The target is a ChsH2 C-terminal OB-fold domain-containing protein from Pseudomonadota.

Target sequence: MAEIRPDLEYLSFLNEGKFCIQRSSGSGKYVFYPRTIAPGSGLDDLEWVEADGRGTVYSTTTVRARPPKSDYNVSLIQLQEGPRMMSRVEGVAPDAVCIGMPVKARILIEGDEPPYIVFDPA

Starting binder sequence: GEVDLPSEVGDREIKVRITRESEDEWRAVFFDIDKNGNERKVAEFLIRRRNGRFLFLALDPGDLPMADLLLILSQVYRYIQ

The predicted pose of the binder on its target:
């Protein structure tokens, strides 16, 4: 039997065009960073659900990237469902990202790299 | 203190060594682990808590794919919060 890899399941959903996060069926709480066991309870009751995608910028910093990459922001996003996730806000200069900014998730694929979630100003 | 968080993202094995520098400051050093178990430093972040909010400051952002970096940073955030 293959070992369950929640990080690979997350990536698989993204490749299908779906942004999914986990929810404990027992508590109803959502979690992010894909995992096998629900935090707090320790129960094996996590299920995948499609996220709404709305959130707000909780914190942000500018990363001075190594050339030839451009500078970017690394922002902690408060999802409507509760969890916070690290991501990047697109469509604005890194220094223009601010706390409280409403955002909406989008799946990004860059060349041959794995897909990931970014956020656009909403 | 000091703790190592194993992280496996994509085809890579990454270990993040988190050191708590003070009540409101952590250092996260990212290591690529080869098949022989050898560690190679690939990134370094300083995390500061200011006004109840966590700021992830890249001392060396490295060159990990963005998908990998963001997932690992989310893991770090969940650990330290």
């Amino acid at each position: 039997m293959a070992e369950i890899r929640p990080d690979l399941e997350y990536l698989s959903f993204l490749n299908e065009g779906k942004f999914c996060i986990q929810r404990s069926s027992g508590s109803g709480k959502y979690v992010f960073y894909p995992r096998t066991i629900a935090p707090g309870s320790g129960l094996d009751d996590l299920e995948w659900v499609e996220a709404d995608g709305r959130g707000t910028v909780y914190s942000t910093t500018t990363v001075r990237a190594r050339p030839p990459k451009s500078d970017y922001n690394v922002s902690l996003i408060q999802l409507q469902e509760g969890p916070r996730m690290m991501s990047r806000v697109e469509g604005v200069a890194p220094d223009a990202v601010c706390i409280g900014m409403p955002v909406k998730a989008r799946i990004l694929i860059e060349g041959d790299e794995p897909p990931y979630i970014v956020f656009d100003p909403a | 203190g000091e703790v190592d968080l194993p992280s496996e993202v994509g085809d890579r094995e990454i270990k993040v060594r988190i050191t708590r520098e003070s009540e409101d400051e952590w250092r996260a050093v990212f290591f690529d682990i080869d098949k022989n178990g050898n560690e190679r430093k690939v990134a370094e972040f300083l995390i500061r808590r200011r006004n109840g909010r966590f700021l992830f400051l890249a001392l060396d952002p490295g060159d990990l794919p963005m998908a990998d970096l963001l997932l690992i940073l989310s893991q770090v955030y969940r650990y330290i919060q």

All structures and binding effects described here are computed estimates that experiments would have to confirm.

## Mutant 1: S74Y and Y77I

On the binder's helix, Ser74 touches target Phe32 and hydrogen-bonds to the Met86 backbone, while Tyr77 lies against target Leu76 and Arg84, hydrogen-bonding to the latter. What do S74Y and Y77I do?

Result: The mutant is predicted to bind far more weakly than the starting design, which remains the running best. No reliable pose emerges. Tyrosine may crowd the serine's site, and isoleucine's side chain cannot hydrogen-bond.

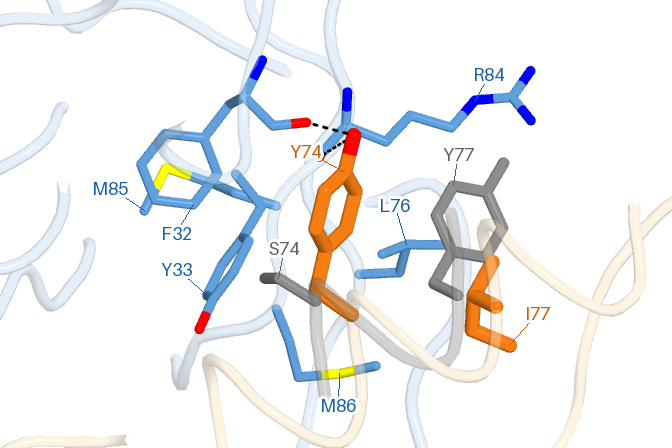
S74Y and Y77I near target Phe32, Leu76, Arg84 and Met86, with old side chains gray, new ones orange and target residues blue. Only one of the repeated predictions is pictured each time, with dashes for its possible hydrogen bonds; the text follows the consensus of the predictions, so the two can differ.

## Mutant 2: F45W and L70F

Binder Phe45, on a strand, has no lasting target contact; helix residue Leu70 rests on target Met86, Ser87 and Tyr116. How does the binder take F45W and L70F?

Result: The pair is predicted to strengthen binding, and this mutant becomes the running best. Trp45 reaches target Val63 and Val74, while Phe70 adds Arg88 to the leucine's partners. Both larger aromatics probably cover more target surface, though their contributions cannot be separated.

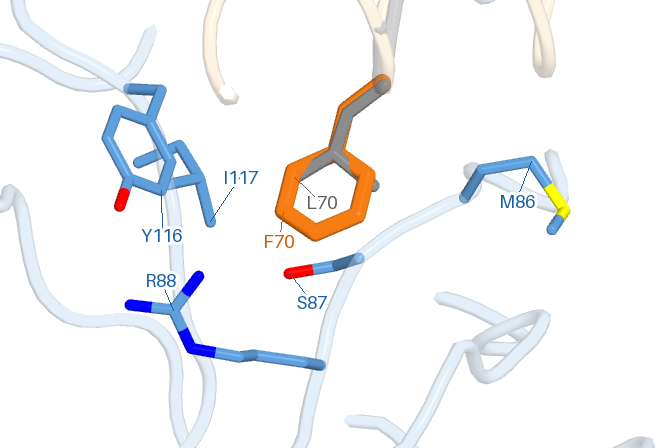
L70F beside target Met86, Ser87, Arg88 and Tyr116.

## Mutant 3: F54T and F56K

Phe54 and Phe56, on the binder's interface strand, make backbone hydrogen bonds to target Ser59 and Thr61 respectively; Phe56 also touches Met86. What follows from F54T and F56K?

Result: This mutant is expected to be a weaker binder than the running best. Both backbone bonds survive, and Lys56 adds contacts with target Ser59, Thr61 and Val74, but binder Leu55 and Leu57 lose Thr61. A charged group may suit this largely nonpolar site poorly.

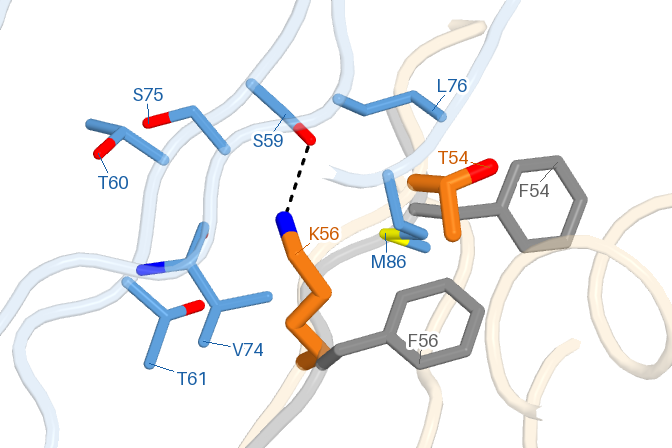
F54T and F56K near target Ser59, Thr61, Val74 and Met86.

## Mutant 4: W45L and L71M

Binder Trp45 covers target Val63 and Val74, and Leu71, on the helix, meets target Tyr10 and Phe32. What is the effect of W45L with L71M?

Result: Together they are predicted to weaken binding. Met71 adds target Pro34, but Leu45 makes no steady contact, and the interface strand loses packing on target Thr61 and Val63. Leucine seems too short to replace tryptophan here.

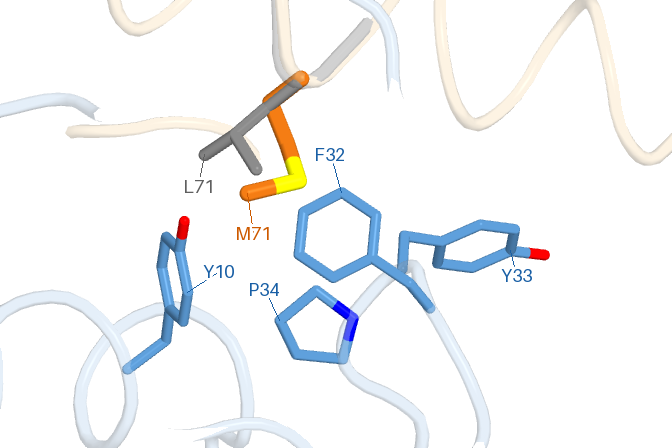
L71M among target Tyr10, Phe32, Tyr33 and Pro34.

## Mutant 5: E8Y and Q75E

Glu8, on the binder's first strand, forms a salt bridge with target Arg5, and helix residue Gln75 leans on target Tyr33. How do E8Y and Q75E fare?

Result: Predicted binding is about the same, so the running best stands. Tyr8 lies against Arg5, while Glu75 only grazes target Arg35 and Ile37. The salt bridge appears replaceable.

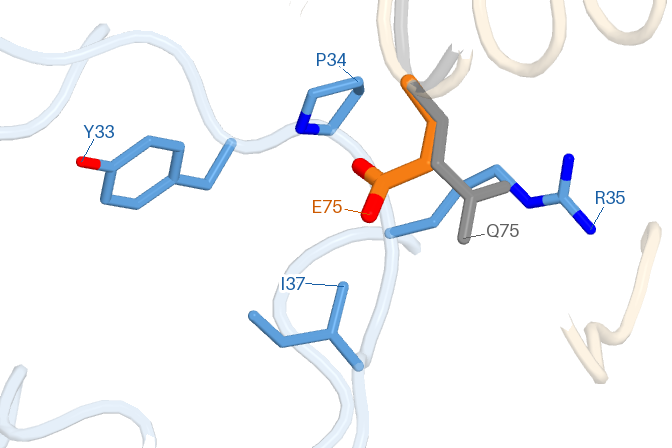
Q75E near target Tyr33, Arg35 and Ile37.

## Mutant 6: R53F and L71Y

Strand residue Arg53 of the binder touches target Tyr58 and Ile99 and hydrogen-bonds to the Tyr58 backbone. Binder Leu71 meets target Tyr10 and Phe32. What happens with R53F and L71Y?

Result: The mutant is predicted to bind much more weakly. Phe53 keeps only the Tyr58 packing, Tyr71 trades its partners for target Tyr33, and binder Ser74 loses Phe32. Disturbing both strand and helix may explain the size of the drop.

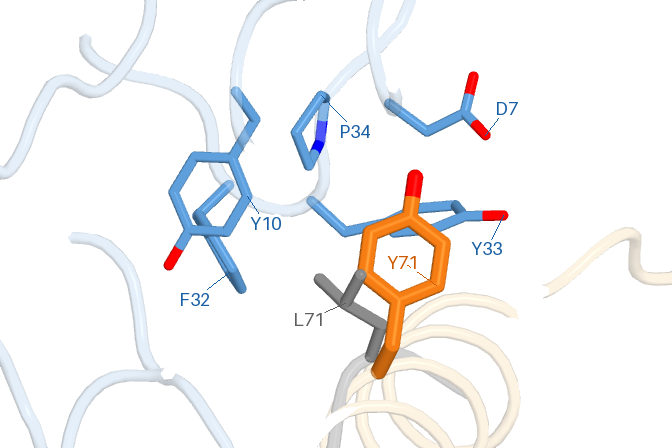
L71Y beside target Tyr10, Phe32 and Tyr33.

## Mutant 7: L57Q and Q75N

Binder Leu57 sits against target Thr61, and binder Gln75 against target Tyr33. What comes of L57Q and Q75N?

Result: Little difference in binding is predicted, and neither change is kept. Gln57 just brushes Thr61, Asn75 retains Tyr33, and binder Asp63 gains a salt bridge to target Lys69. The leucine's contact may be minor, or the new bridge may offset its loss.

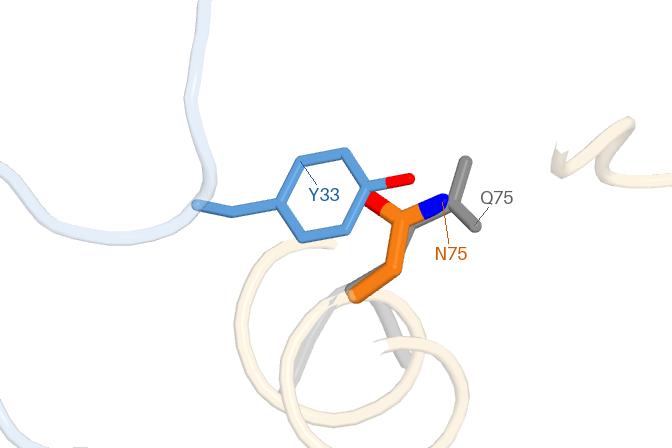
Q75N next to target Tyr33.

## Mutant 8: F70V and L71W

Binder Phe70 spans target Met86, Ser87, Arg88 and Tyr116, and its neighbor Leu71 contacts target Tyr10 and Phe32. How does the helix respond to F70V and L71W?

Result: A weaker binder is expected. Trp71 adds target Asp7, Tyr33 and Pro34, with a hydrogen bond to Tyr33, but Val70 loses Arg88 and Tyr116. The added contacts may not repay the loss of the phenyl ring, or tryptophan may itself fit awkwardly.

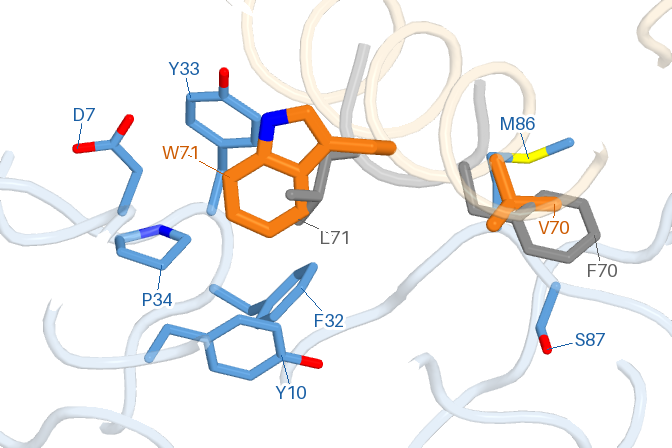
F70V and L71W with target Tyr10, Phe32, Tyr33, Met86 and Ser87.

## Mutant 9: F56R and D60K

Binder Phe56 bonds through its backbone to target Thr61 and touches Met86; Asp60, farther along the strand, only skims target Arg66. What do F56R and D60K bring?

Result: They are predicted to weaken binding greatly. The binder adopts a different pose in which neither new residue holds a target contact. Arg56 probably suits the nonpolar site badly, and Lys60 could be repelled by Arg66.

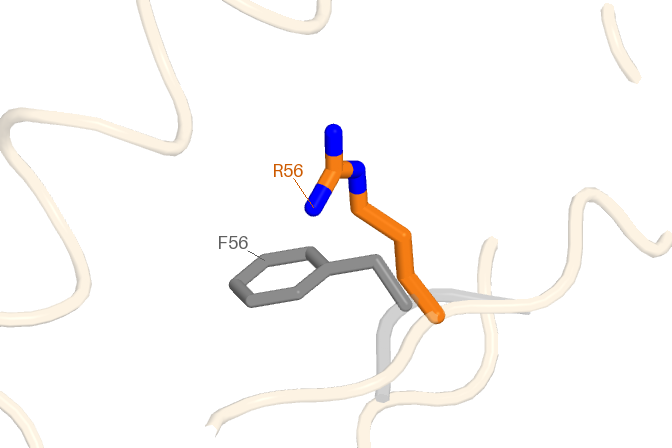
F56R, with the old binder overlaid on the new pose and no target residue close enough to draw.

## Mutant 10: A58Q and Y77W

On the binder's strand, Ala58 touches target Val63. Binder Tyr77 contacts target Leu76 and hydrogen-bonds to Arg84. Where do A58Q and Y77W lead?

Result: This is expected to be a much weaker binder. Gln58 gains a hydrogen bond to target Tyr72, but binder Leu55 and Pro61 lose their contacts. Trp77 keeps its packing without the Arg84 bond. Crowding along the strand and the missing bond are both plausible causes.

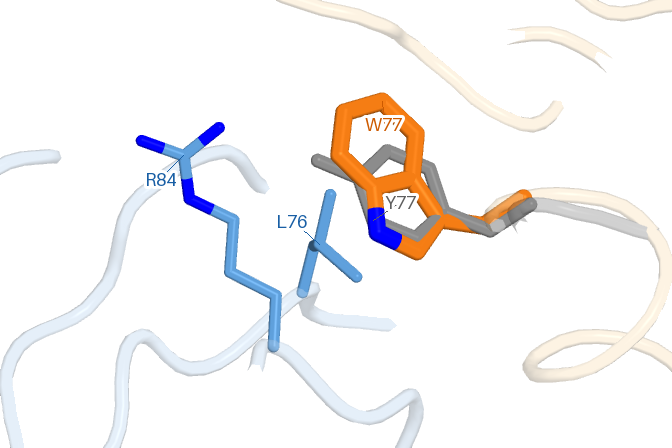
Y77W against target Leu76 and Arg84.

## Mutant 11: D68G and Q75F

Asp68, on the binder's helix, has no consistent target partner, while Gln75 touches target Tyr33. How do D68G and Q75F compare?

Result: The mutant is predicted to bind about as tightly as the running best and is set aside. Gly68 makes no steady contact either, and Phe75 lies on Tyr33. Position 75 appears to accept very different side chains.

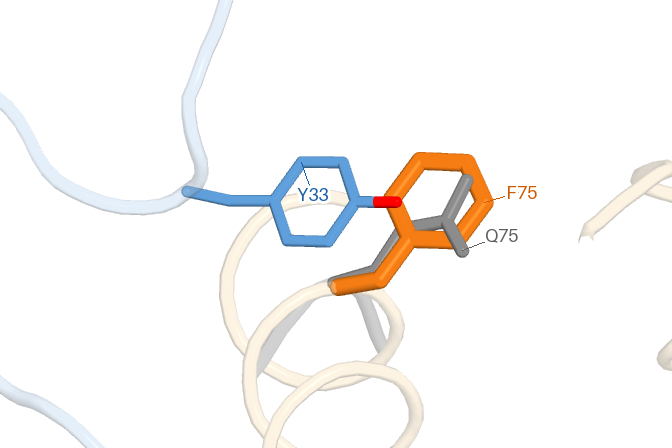
Q75F beside target Tyr33.

## Mutant 12: E8R and D68Y

Binder Glu8 pairs with target Arg5, and binder Asp68 lacks a steady contact. What happens with E8R and D68Y?

Result: This mutant is predicted to bind more tightly and becomes the running best. Arg8 forms a salt bridge with target Glu3 and lies against Arg5 despite their like charges. Binder Gly10 gains backbone hydrogen bonds to target Arg5 and Asp7, while Tyr68 and Pro65 meet target Pro114. Either the closer hold on the target's N-terminus or the ring-on-proline packing could be responsible.

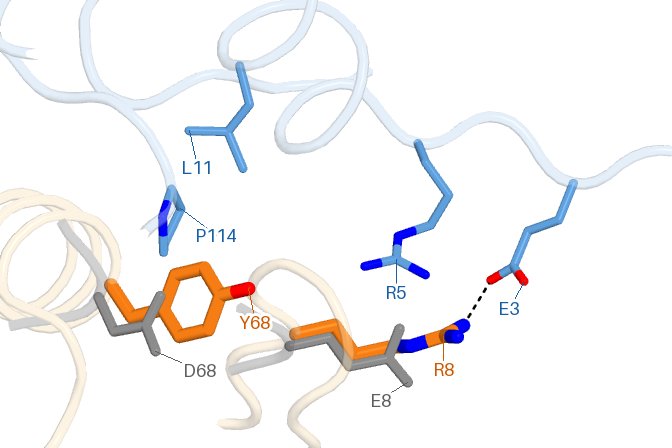
E8R and D68Y with target Glu3, Arg5, Leu11 and Pro114.

## Mutant 13: Q75R and Y77D

Binder Gln75 rests on target Tyr33, and binder Tyr77 touches target Leu76 and hydrogen-bonds to Arg84. What is the effect of Q75R and Y77D?

Result: Predicted binding holds roughly level, leaving the running best in place. Arg75 hydrogen-bonds to Tyr33, and Asp77 keeps Leu76 while forming a salt bridge with Arg84. Since isoleucine and tryptophan appeared in much poorer mutants, a polar link to Arg84 may matter more than bulk at position 77.

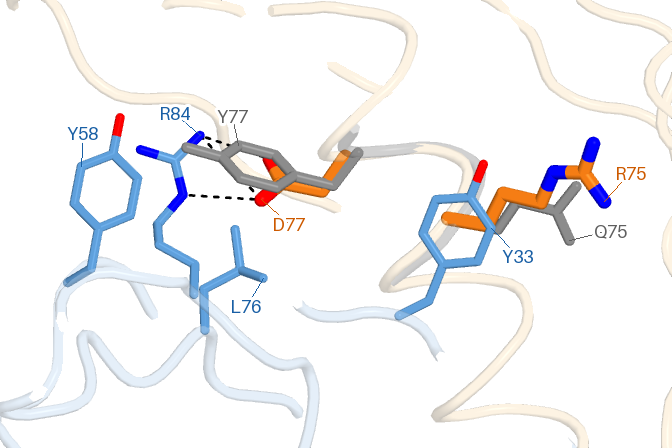
Q75R and Y77D near target Tyr33, Leu76 and Arg84.

## Mutant 14: F56L and L73F

Strand residue Phe56 and helix residue Leu73 of the binder both touch target Met86, and the Phe56 backbone bonds to Thr61. How do F56L and L73F fare?

Result: The swap is predicted to weaken binding. Both residues still reach Met86, and Leu56 adds packing on target Thr61 and Val74, but binder Trp45, Leu55 and Ala58 lose contacts. Nonpolar character alone seems insufficient here; shape probably matters too.

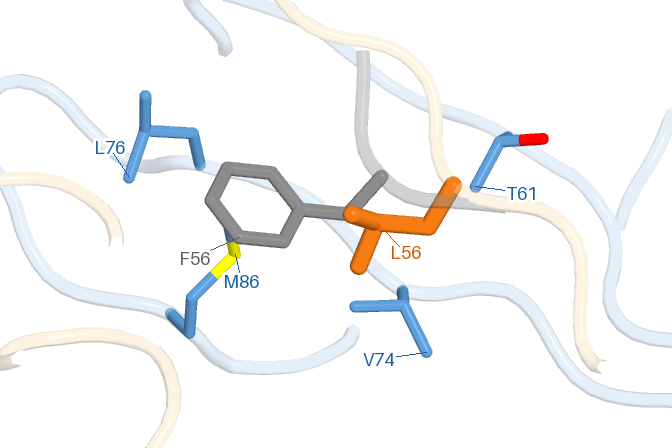
F56L among target Thr61, Val74, Leu76 and Met86.

## Mutant 15: R53L and A67I

Binder Arg53 hydrogen-bonds to the target's Tyr58 backbone and touches Ile99; helix residue Ala67 sits against target Pro114 and Tyr116. What follows from R53L and A67I?

Result: The mutant is predicted to bind more weakly. Like phenylalanine earlier, Leu53 loses the hydrogen bond and Ile99. Ile67 adds target Tyr10 and Leu11, but binder Pro65 and Tyr68 lose Pro114, suggesting that the extra bulk displaces its neighbors.

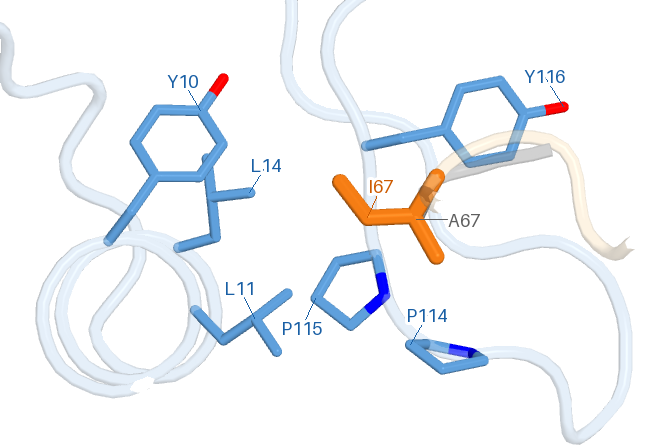
A67I near target Tyr10, Leu11, Pro114 and Tyr116.

## Mutant 16: A67G and L71I

Binder Ala67 meets target Pro114 and Tyr116, while Leu71 now touches target Tyr10, Phe32 and Pro34. What do A67G and L71I do?

Result: Binding is expected to stay much the same, and the running best is retained. Gly67 only grazes target Pro115 and Tyr116, and Ile71 keeps Tyr10 alone. The contacts do not explain why these losses cost so little.

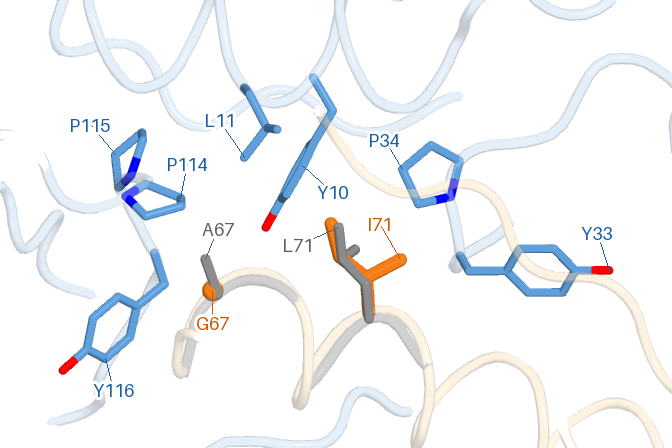
A67G and L71I with target Tyr10, Pro34, Pro114 and Tyr116.

## Mutant 17: V9H and G52W

Val9, on the binder's first strand, brushes target Arg5 and Asp7, and loop residue Gly52 makes a backbone hydrogen bond to target Tyr58. What comes of V9H and G52W?

Result: A far weaker binder is expected. The pose shifts, neither new residue keeps a steady contact, and binder Gly10 and Arg53 lose their backbone bonds and Tyr58 packing, respectively. The loop may need glycine's flexibility, although His9 could also be at fault.

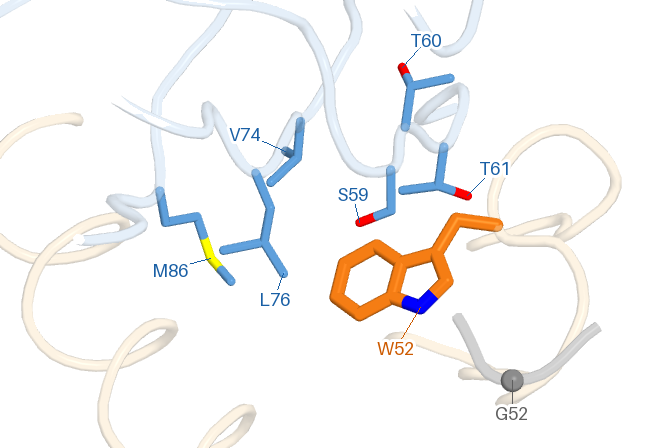
G52W, with the old binder overlaid on the new pose, near target Ser59, Thr61, Val74 and Met86.

## The overall best

Mutant 12, carrying E8R, F45W, D68Y and L70F, is predicted to bind far more tightly than the starting design, with a confidently modelled interface.

Final binder sequence: GEVDLPSRVGDREIKVRITRESEDEWRAVFFDIDKNGNERKVAEWLIRRRNGRFLFLALDPGDLPMAYLFLILSQVYRYIQ

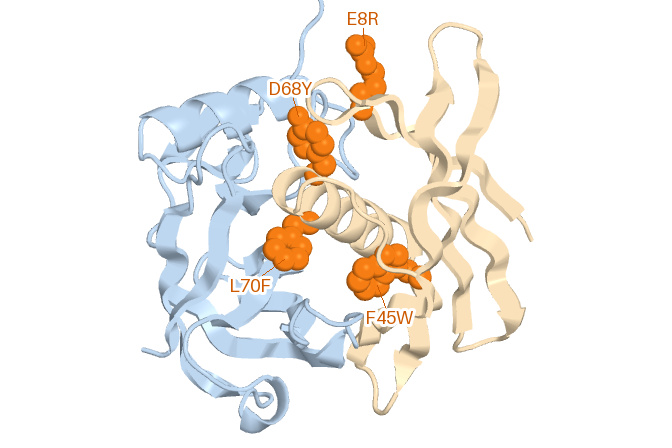
The final complex, with the target pale blue, the binder pale orange and changed side chains as orange spheres.

## What this target wants

The predictions favor a binder strand whose backbone hydrogen-bonds to target Tyr58, Ser59 and Thr61, with glycine at 52, arginine at 53, phenylalanine at 56 and a small residue at 58. Nearby, tryptophan at 45 covers target Val63 and Val74.

On the helix, they favor phenylalanine at 70 and leucine at 73 against target Met86, a small residue at 67, leucine or isoleucine at 71, serine at 74, and a polar partner for target Arg84 at 77. Arg8 and Tyr68 extend the interface to target Glu3 and Pro114, while position 75 is permissive.

The predictions argue against positive charge at 56, nonpolar replacements at 53, shrinking 45 or 70, and extra bulk at 52, 58, 67, 71 or 74. Because the changes came in pairs, each single-position preference remains an inference.